# Reshaping a minibinder against a Brevibacterium DUF1795 protein

The starting design is a 71-residue minibinder that lays three strands and a tail against a DUF1795 domain-containing protein from Brevibacterium. Every structure and binding effect described here is computed rather than measured.

The target, possibly one domain of the full protein: MPDLGDECPISVEFAVDPRWTDAGGVSGYQVYANGEERLVSVNCYAWGGDDPESVTDDAMNVILTDPGSRVVTEKAGEIPGGVYWTVQGELGASSVRSIGGMESVFYGAVAGLRDEGRLYRVSVEMAAKKDDAEAAAVYALMLPTVRFAGEPVTPPPGLK

The starting binder: MKAYVVLLKYNGEDPYLVMKILIDEDVELTPEEFEDLAIKKAKEYLKEKGIEADKLKLIFSDLIKGPVIIN

Predicted complex (target, then binder):
Amino acid sequence: MPDLGDECPISVEFAVDPRWTDAGGVSGYQVYANGEERLVSVNCYAWGGDDPESVTDDAMNVILTDPGSRVVTEKAGEIPGGVYWTVQGELGASSVRSIGGMESVFYGAVAGLRDEGRLYRVSVEMAAKKDDAEAAAVYALMLPTVRFAGEPVTPPPGLK
Amino acid sequence: MKAYVVLLKYNGEDPYLVMKILIDEDVELTPEEFEDLAIKKAKEYLKEKGIEADKLKLIFSDLIKGPVIIN
């Protein structure tokens, strides 16, 4: 369970494969890593938009929209306090989210949630090189375990 | 101020360091210049902790898009 500090009231829970080490973090941002090319990040910050959907709309317009990137499968839905988006995709080598400047796989969950009237963006993002089938299989098992504020999110259909 | 989270590896015995780097809004760095800055900041941080780092590697960076949190 990541420790995102006092400035993030949203709990984030997911099962971390024991081969991923807690790499540390700063307020609102925690990293788990297996080597240098298998990275998982958890992020939470106050969002300046008007509603929870502004969070997931932004994520859908920014994540996996770079050249060479694509969405493989995705799911959007509601949870208490807001909305979420879960996704499996492929990152082009030039994507800022790519591993080592190489084509990569991406597994992610993003939510816009209100807590005591304040809107937050919370996310879990998992990446590895596209040819790293072991990491991809692990990420497919980890993504369905994600909970935001104790609430499960629905993984994308056909997740592998 | 722009805030970046960076992940580095040093000396091979402690696998990782995660830290925040603040850069003025109007400063633009090449990827190479950013890497050099991140390594410099990490060395300074580790030296303050009594650790001499001689094999630092920047693994990734991420721009924090929300309000800047000053540590």

The binder's V5, L7, V18 and F60 cover a largely nonpolar patch of target strands that includes Y29, V31 and L39. At one edge, binder Y16 hydrogen-bonds to the backbone of target G35, and binder K57 forms a salt bridge with target E36. The tail reaches target Y45 and A46.

Each step applies several mutations to the parent sequence, the best design so far. All mutations are in the binder.

## Step 1: M19→G, K20→S, F60→M

In the binder's strands, M19 grazes target V26, K20 rests against it, and F60 covers target Y29 and L39. With these mutations, the binder's predicted hold on the target loosens, and no reliable pose emerges. Glycine may destabilize the second strand, but the three effects cannot be separated.

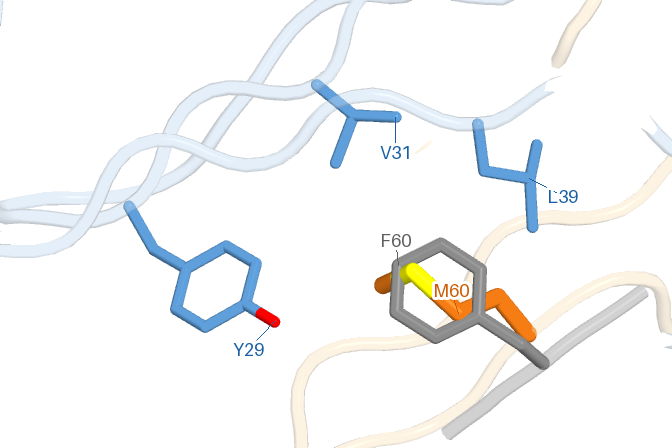
F60→M beside target Y29, V31 and L39, with the old side chain gray, the new one orange and the target's residues blue. These views use one predicted model apiece and draw its polar contacts as dashes; the text follows the consensus of the predictions, so the two can differ.

## Step 2: P15→K, K65→R, P67→E, I70→L

Tail residues K65 and P67 lie against target Y45 and A46 respectively, while P15 and I70 make no lasting contact. For this variant, the predicted association is favored over the parent's, and it becomes the new parent sequence.

R65 forms a salt bridge with target D58, touches target V62 and makes a backbone hydrogen bond to target Y45. E67 and the unchanged I64 also meet target Y45, and L70 reaches target A46 and R118. A better-anchored tail is the likely explanation.

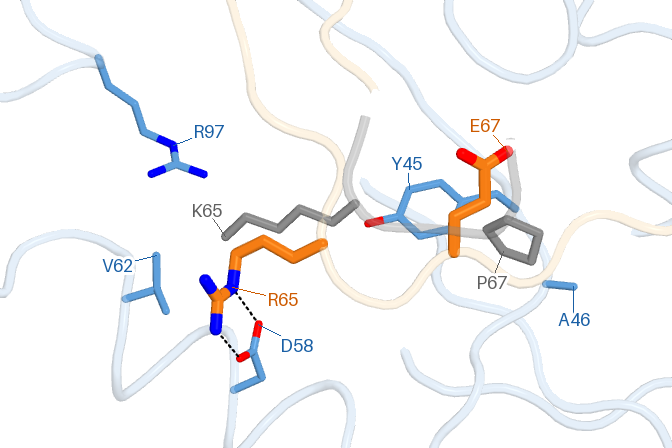
K65→R and P67→E near target Y45, A46, D58 and V62.

## Step 3: D14→G, I39→L, L63→Y

These residues sit in a loop, the helix and the third strand, and none steadily touches the target. Carrying the mutations, the binder is improved in predicted binding, and all three pass into the parent sequence. The new residues also lack steady contacts, so the interface does not explain the gain.

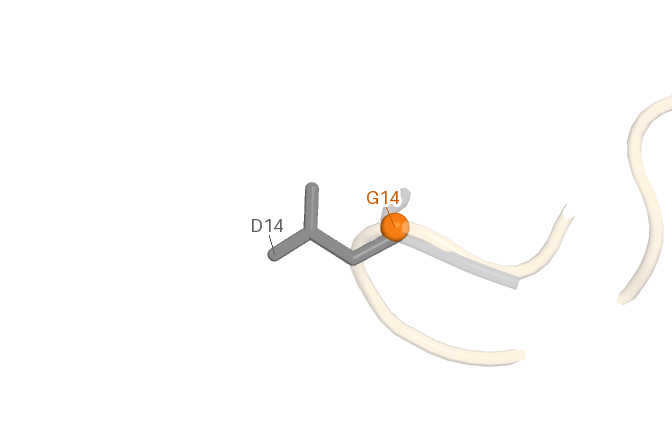
D14→G, with no target residue close enough to be drawn.

## Step 4: L17→V, I59→Y, R65→F

Strand residue L17 brushes target A23, I59 leans on target E36, and R65 pairs with target D58. The modelled hold loosens sharply, leaving no trustworthy pose. Phenylalanine cannot form a salt bridge, and tyrosine may crowd position 59. The parent sequence stays.

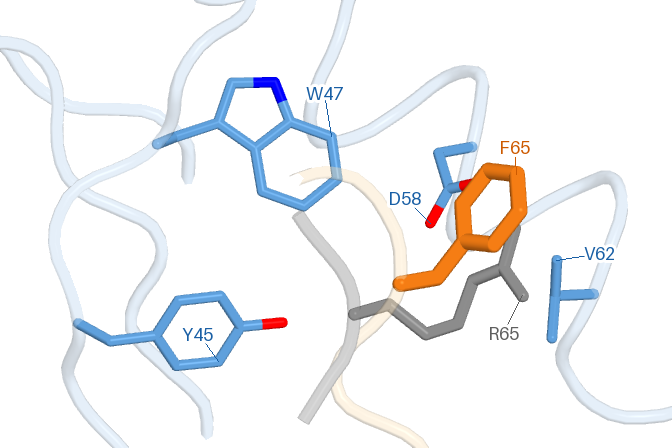
R65→F near target Y45, W47, D58 and V62.

## Step 5: K9→S, F60→M, E67→Q

In the parent, K9 has a salt bridge with target E36, F60 sits on target V31 and L39, and E67 touches target Y45. The variant's computed association is favored, making it the new parent sequence.

S9 hydrogen-bonds to target E36, M60 spans target Y29 and L39, and Q67 stays on target Y45. Flexible methionine may suit this patch, and glutamine removes a negative charge near an acidic target. F60→M also appeared in step 1, so its presence alone does not decide the outcome.

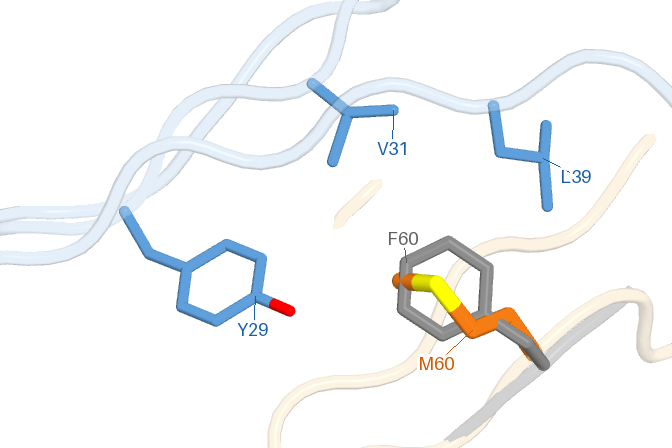
F60→M among target Y29, V31 and L39.

## Step 6: V5→L, Y16→Q, Q67→E

V5 touches target Y29, Y16 covers target A23 and A33 while bonding to the G35 backbone, and Q67 meets target Y45. Carrying these mutations, the binder is severely impaired in predicted binding, with no dependable pose. Earlier parents tolerated E67, so suspicion falls on the lost aromatic ring or the larger residue at position 5.

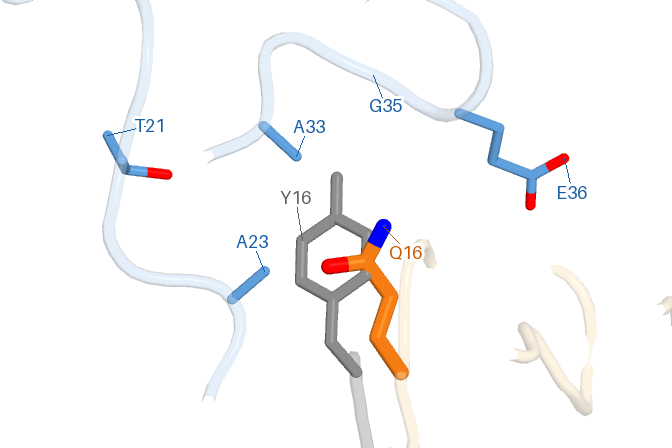
Y16→Q near target A23, A33 and G35.

## Step 7: V18→A, I59→V, G66→N, V68→T

V18 lies over target G24, G25 and V31, and I59 over target E36 and L39. In the tail, G66 and V68 make backbone-to-backbone hydrogen bonds with target G48 and A46 respectively. With these mutations, the predicted hold loosens.

Both tail bonds survive, and V59 keeps the same partners. However, A18 loses target G24 and V31 while picking up Y29, and binder D62 loses its hydrogen bond to target Y29. Thinner packing on the strands may be the cost.

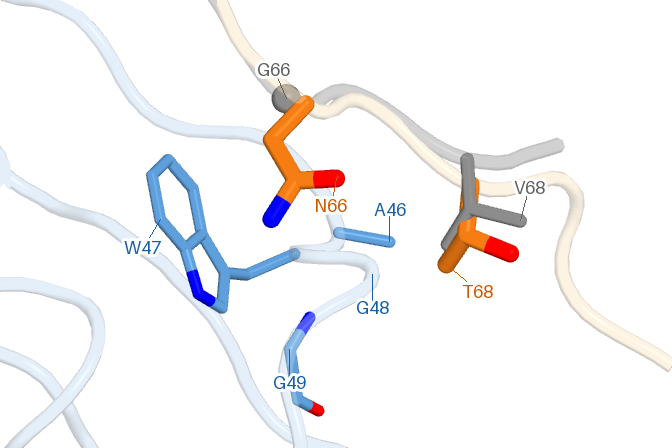
V68→T and G66→N along target A46, W47 and G48.

## Step 8: I59→T, M60→L, I64→V, V68→L

I59 and M60 share target L39, I64 bridges target Y29 and Y45, and V68 lies along target A46, W47 and G48. The predicted association is strongly disfavored relative to the parent's, and the pose is unresolved. These mutations look conservative, but reshaping four packing residues together may spoil a close fit.

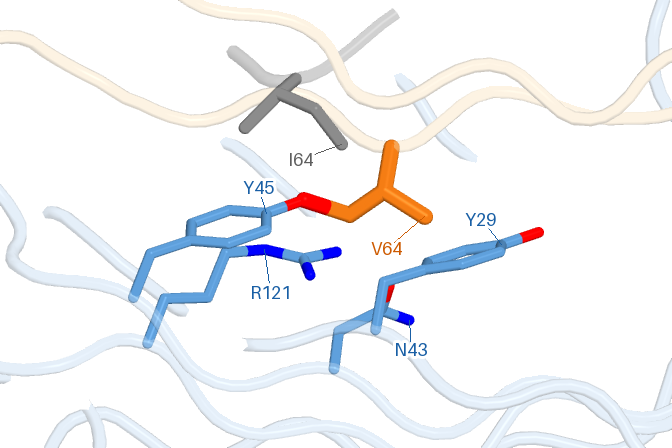
I64→V near target Y29, N43 and Y45.

## Step 9: L7→Q, K57→E, M60→T, L70→A

L7 covers target V31 and L39, K57 pairs with target E36, M60 touches target Y29 and L39, and L70 rests on target R118. This binder is heavily impaired in modelled binding and finds no convincing pose. Plausibly, the polar side chains suit the greasy patch poorly, while E57 repels target E36.

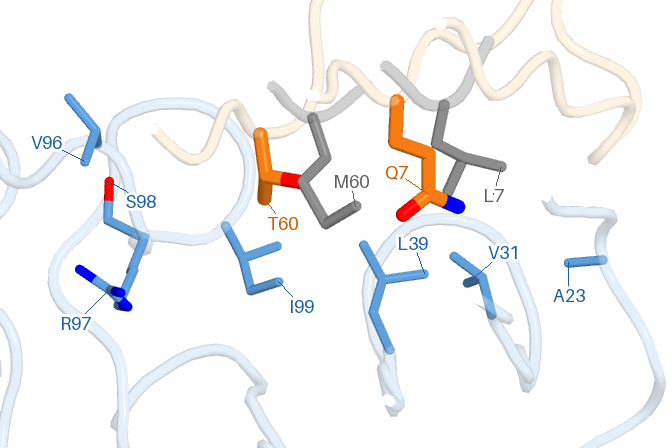
L7→Q and M60→T near target A23, V31 and L39.

## Step 10: V5→E, S9→G, Y16→Q, K57→S

S9 and K57 both engage target E36, V5 meets target Y29, and Y16 sits on target A23 and A33. The computed hold loosens drastically, with no reliable pose. Target E36 loses both polar partners as nonpolar packing is stripped away, and either loss could matter.

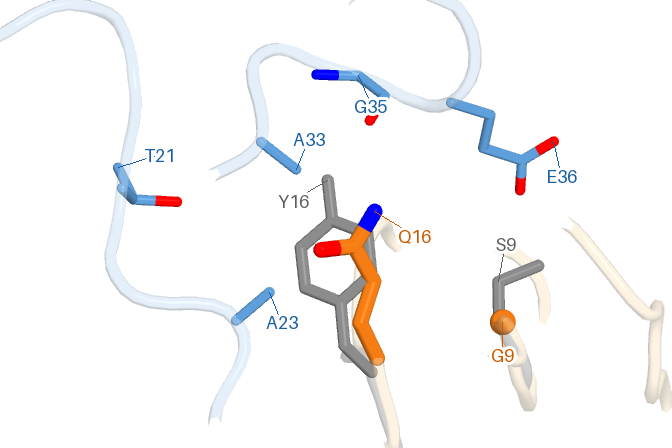
Y16→Q and S9→G, overlaid on the parent's pose, near target A23, A33, G35 and E36.

## Step 11: Y16→W, R65→S, Q67→G, V68→P

Y16 bonds to the backbone of target G35, while R65, Q67 and V68 fasten the tail to target D58, Y45 and A46. The variant's association is predicted to be strongly disfavored.

W16 still covers target A23 and A33 but lacks the hydrogen bond. S65 only skims target Y45, and G67 and P68 make no steady contact. The tail appears to let go, perhaps partly because proline has no backbone NH to donate.

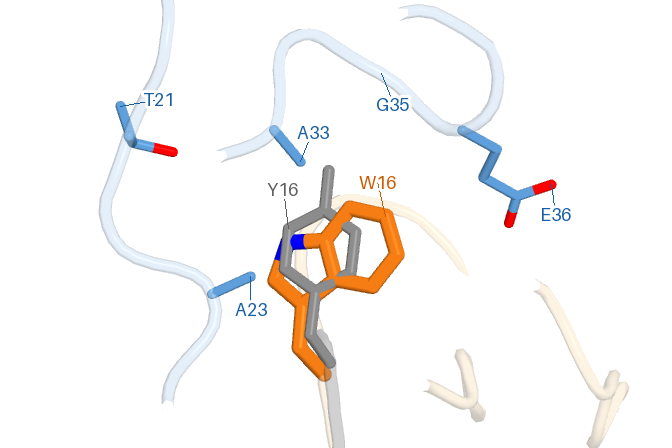
Y16→W beside target A23, A33, G35 and E36.

## Step 12: V5→W, L7→Y, R65→G, N71→T

V5 and L7 fit against target Y29, V31 and L39, R65 pairs with target D58, and N71 has no steady partner. Carrying these mutations, the binder is greatly impaired in predicted binding and has no credible pose. Two large rings may overfill the interface, and glycine forfeits the salt bridge.

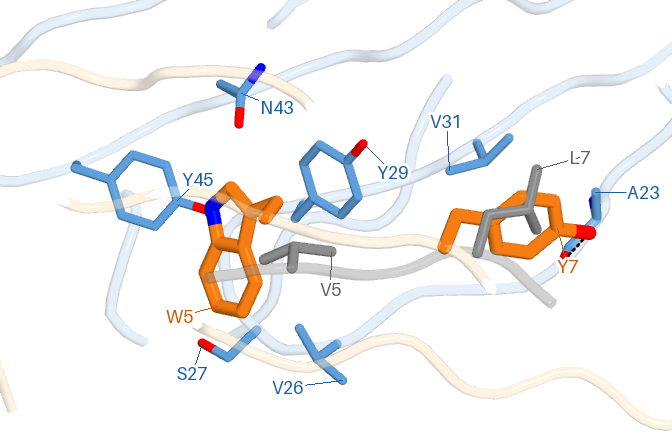
V5→W and L7→Y near target V26, Y29 and V31.

## Step 13: S61→H, D62→S, I64→A

S61 grazes target V96. D62 hydrogen-bonds to target Y29 but sits near the like-charged target E125, and I64 touches target Y29 and Y45. With these mutations, the expected hold loosens sharply.

H61 still only grazes, S62 hardly reaches target Y29, and A64 has no lasting contact. Binder M60 also leaves target Y29, and binder R65 loses its bond to target Y45. Loosening around both tyrosines seems to outweigh any relief from charge repulsion.

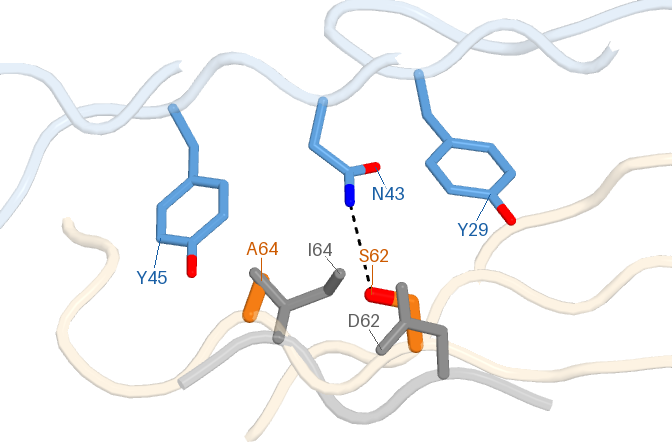
D62→S and I64→A near target Y29, N43 and Y45.

## Step 14: Y16→V, V18→I, K20→A, M60→V

Along the second strand, Y16 covers target A23 and A33, V18 covers target G24, G25 and V31, and K20 skims target V26 and S27. M60 meets target Y29 and L39. The modelled association is heavily disfavored, and the pose is uncertain. Valine probably lacks the reach of either tyrosine or methionine.

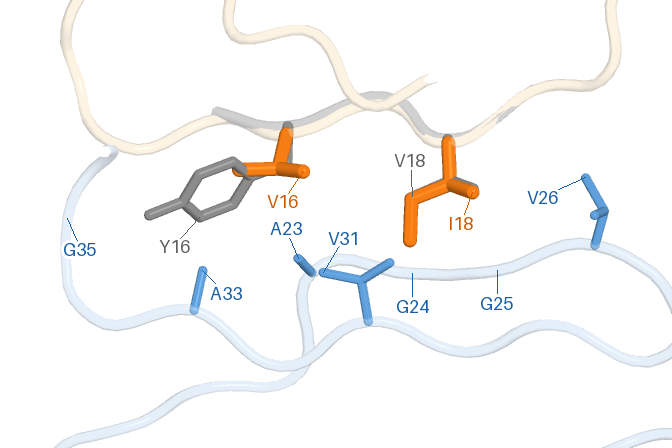
V18→I and Y16→V, overlaid on the parent's pose, near target A23, G24, G25, V31 and A33.

## Step 15: R65→Q, Q67→N, V68→I

These tail residues engage target D58, Y45 and A46 respectively. Carrying the mutations, the binder is severely impaired in predicted binding.

Q65 and N67 only brush the target, I68 loses steady contact, and binder G66 gives up its bond to target G48. Even similar side chains appear to unseat the tail, possibly because neutral glutamine cannot replace the salt bridge.

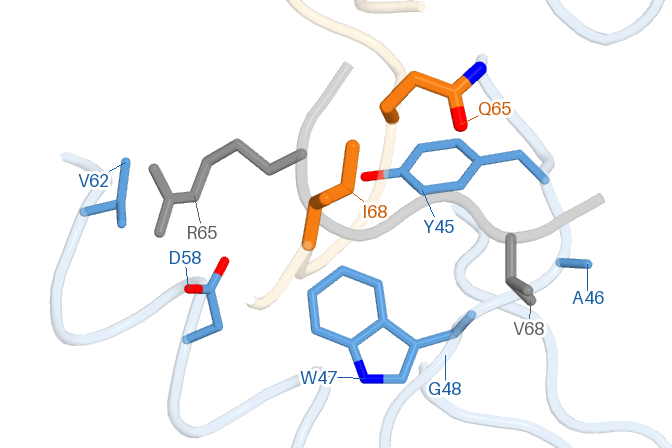
R65→Q and V68→I near target Y45, A46, G48 and D58.

## Step 16: Y16→W, D62→I, R65→K

Y16 and D62 hydrogen-bond to target G35 and Y29 respectively, and R65 contacts target Y45, D58 and V62. The predicted hold loosens greatly.

K65 keeps the salt bridge and backbone bond, though not the contact with target V62. W16 and I62 still pack but lose their hydrogen bonds, and binder M60 and I64 slip off target Y29. Keeping the charge pair is apparently not enough.

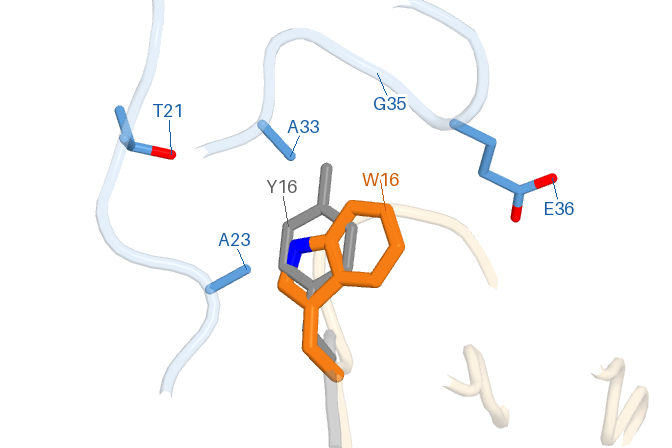
Y16→W near target A23, A33, G35 and E36.

## Step 17: K57→G, M60→I, L70→R

K57 pairs with target E36, M60 covers target Y29 and L39, and L70 leans on target R118. The computed association is strongly disfavored, with no settled pose. Glycine removes a salt bridge, and R70 may be repelled by target R118.

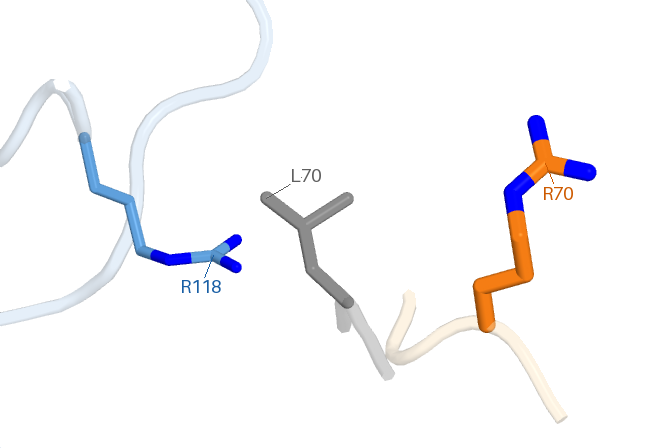
L70→R, overlaid on the parent's pose, beside target R118.

## What this target wants from a binder

The best design comes from step 5. It has a confidently modelled interface and is predicted to bind far better than the start, carrying K9→S, D14→G, P15→K, I39→L, F60→M, L63→Y, K65→R, P67→Q and I70→L.

Its sequence: MKAYVVLLSYNGEGKYLVMKILIDEDVELTPEEFEDLALKKAKEYLKEKGIEADKLKLIMSDYIRGQVILN

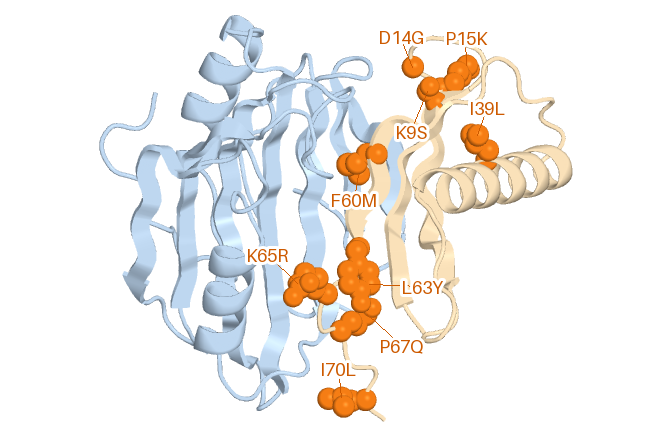
The final complex, with the target pale blue, the binder pale orange and side chains that differ from the start as orange spheres.

Because mutations always came in groups, the preference at any one position is an inference. The predictions favor medium-sized nonpolar side chains over target Y29, V31 and L39, supplied by binder V5, L7, V18, I59 and M60. Around that patch they favor polar partners: Y16 for the backbone of target G35, S9 and a positive K57 for target E36, and D62 for target Y29.

In the tail, they favor I64 against target Y29 and Y45, R65 paired with target D58, Q67 on target Y45, and L70 on target R118. Binder G66 and V68 secure the backbone to target G48 and A46.

The predictions argue against bulky rings or polar groups at positions 5 and 7, replacing Y16, shrinking the residues around target Y29, removing the positive charge at 57 or 65, and disturbing the tail's backbone hydrogen bonds.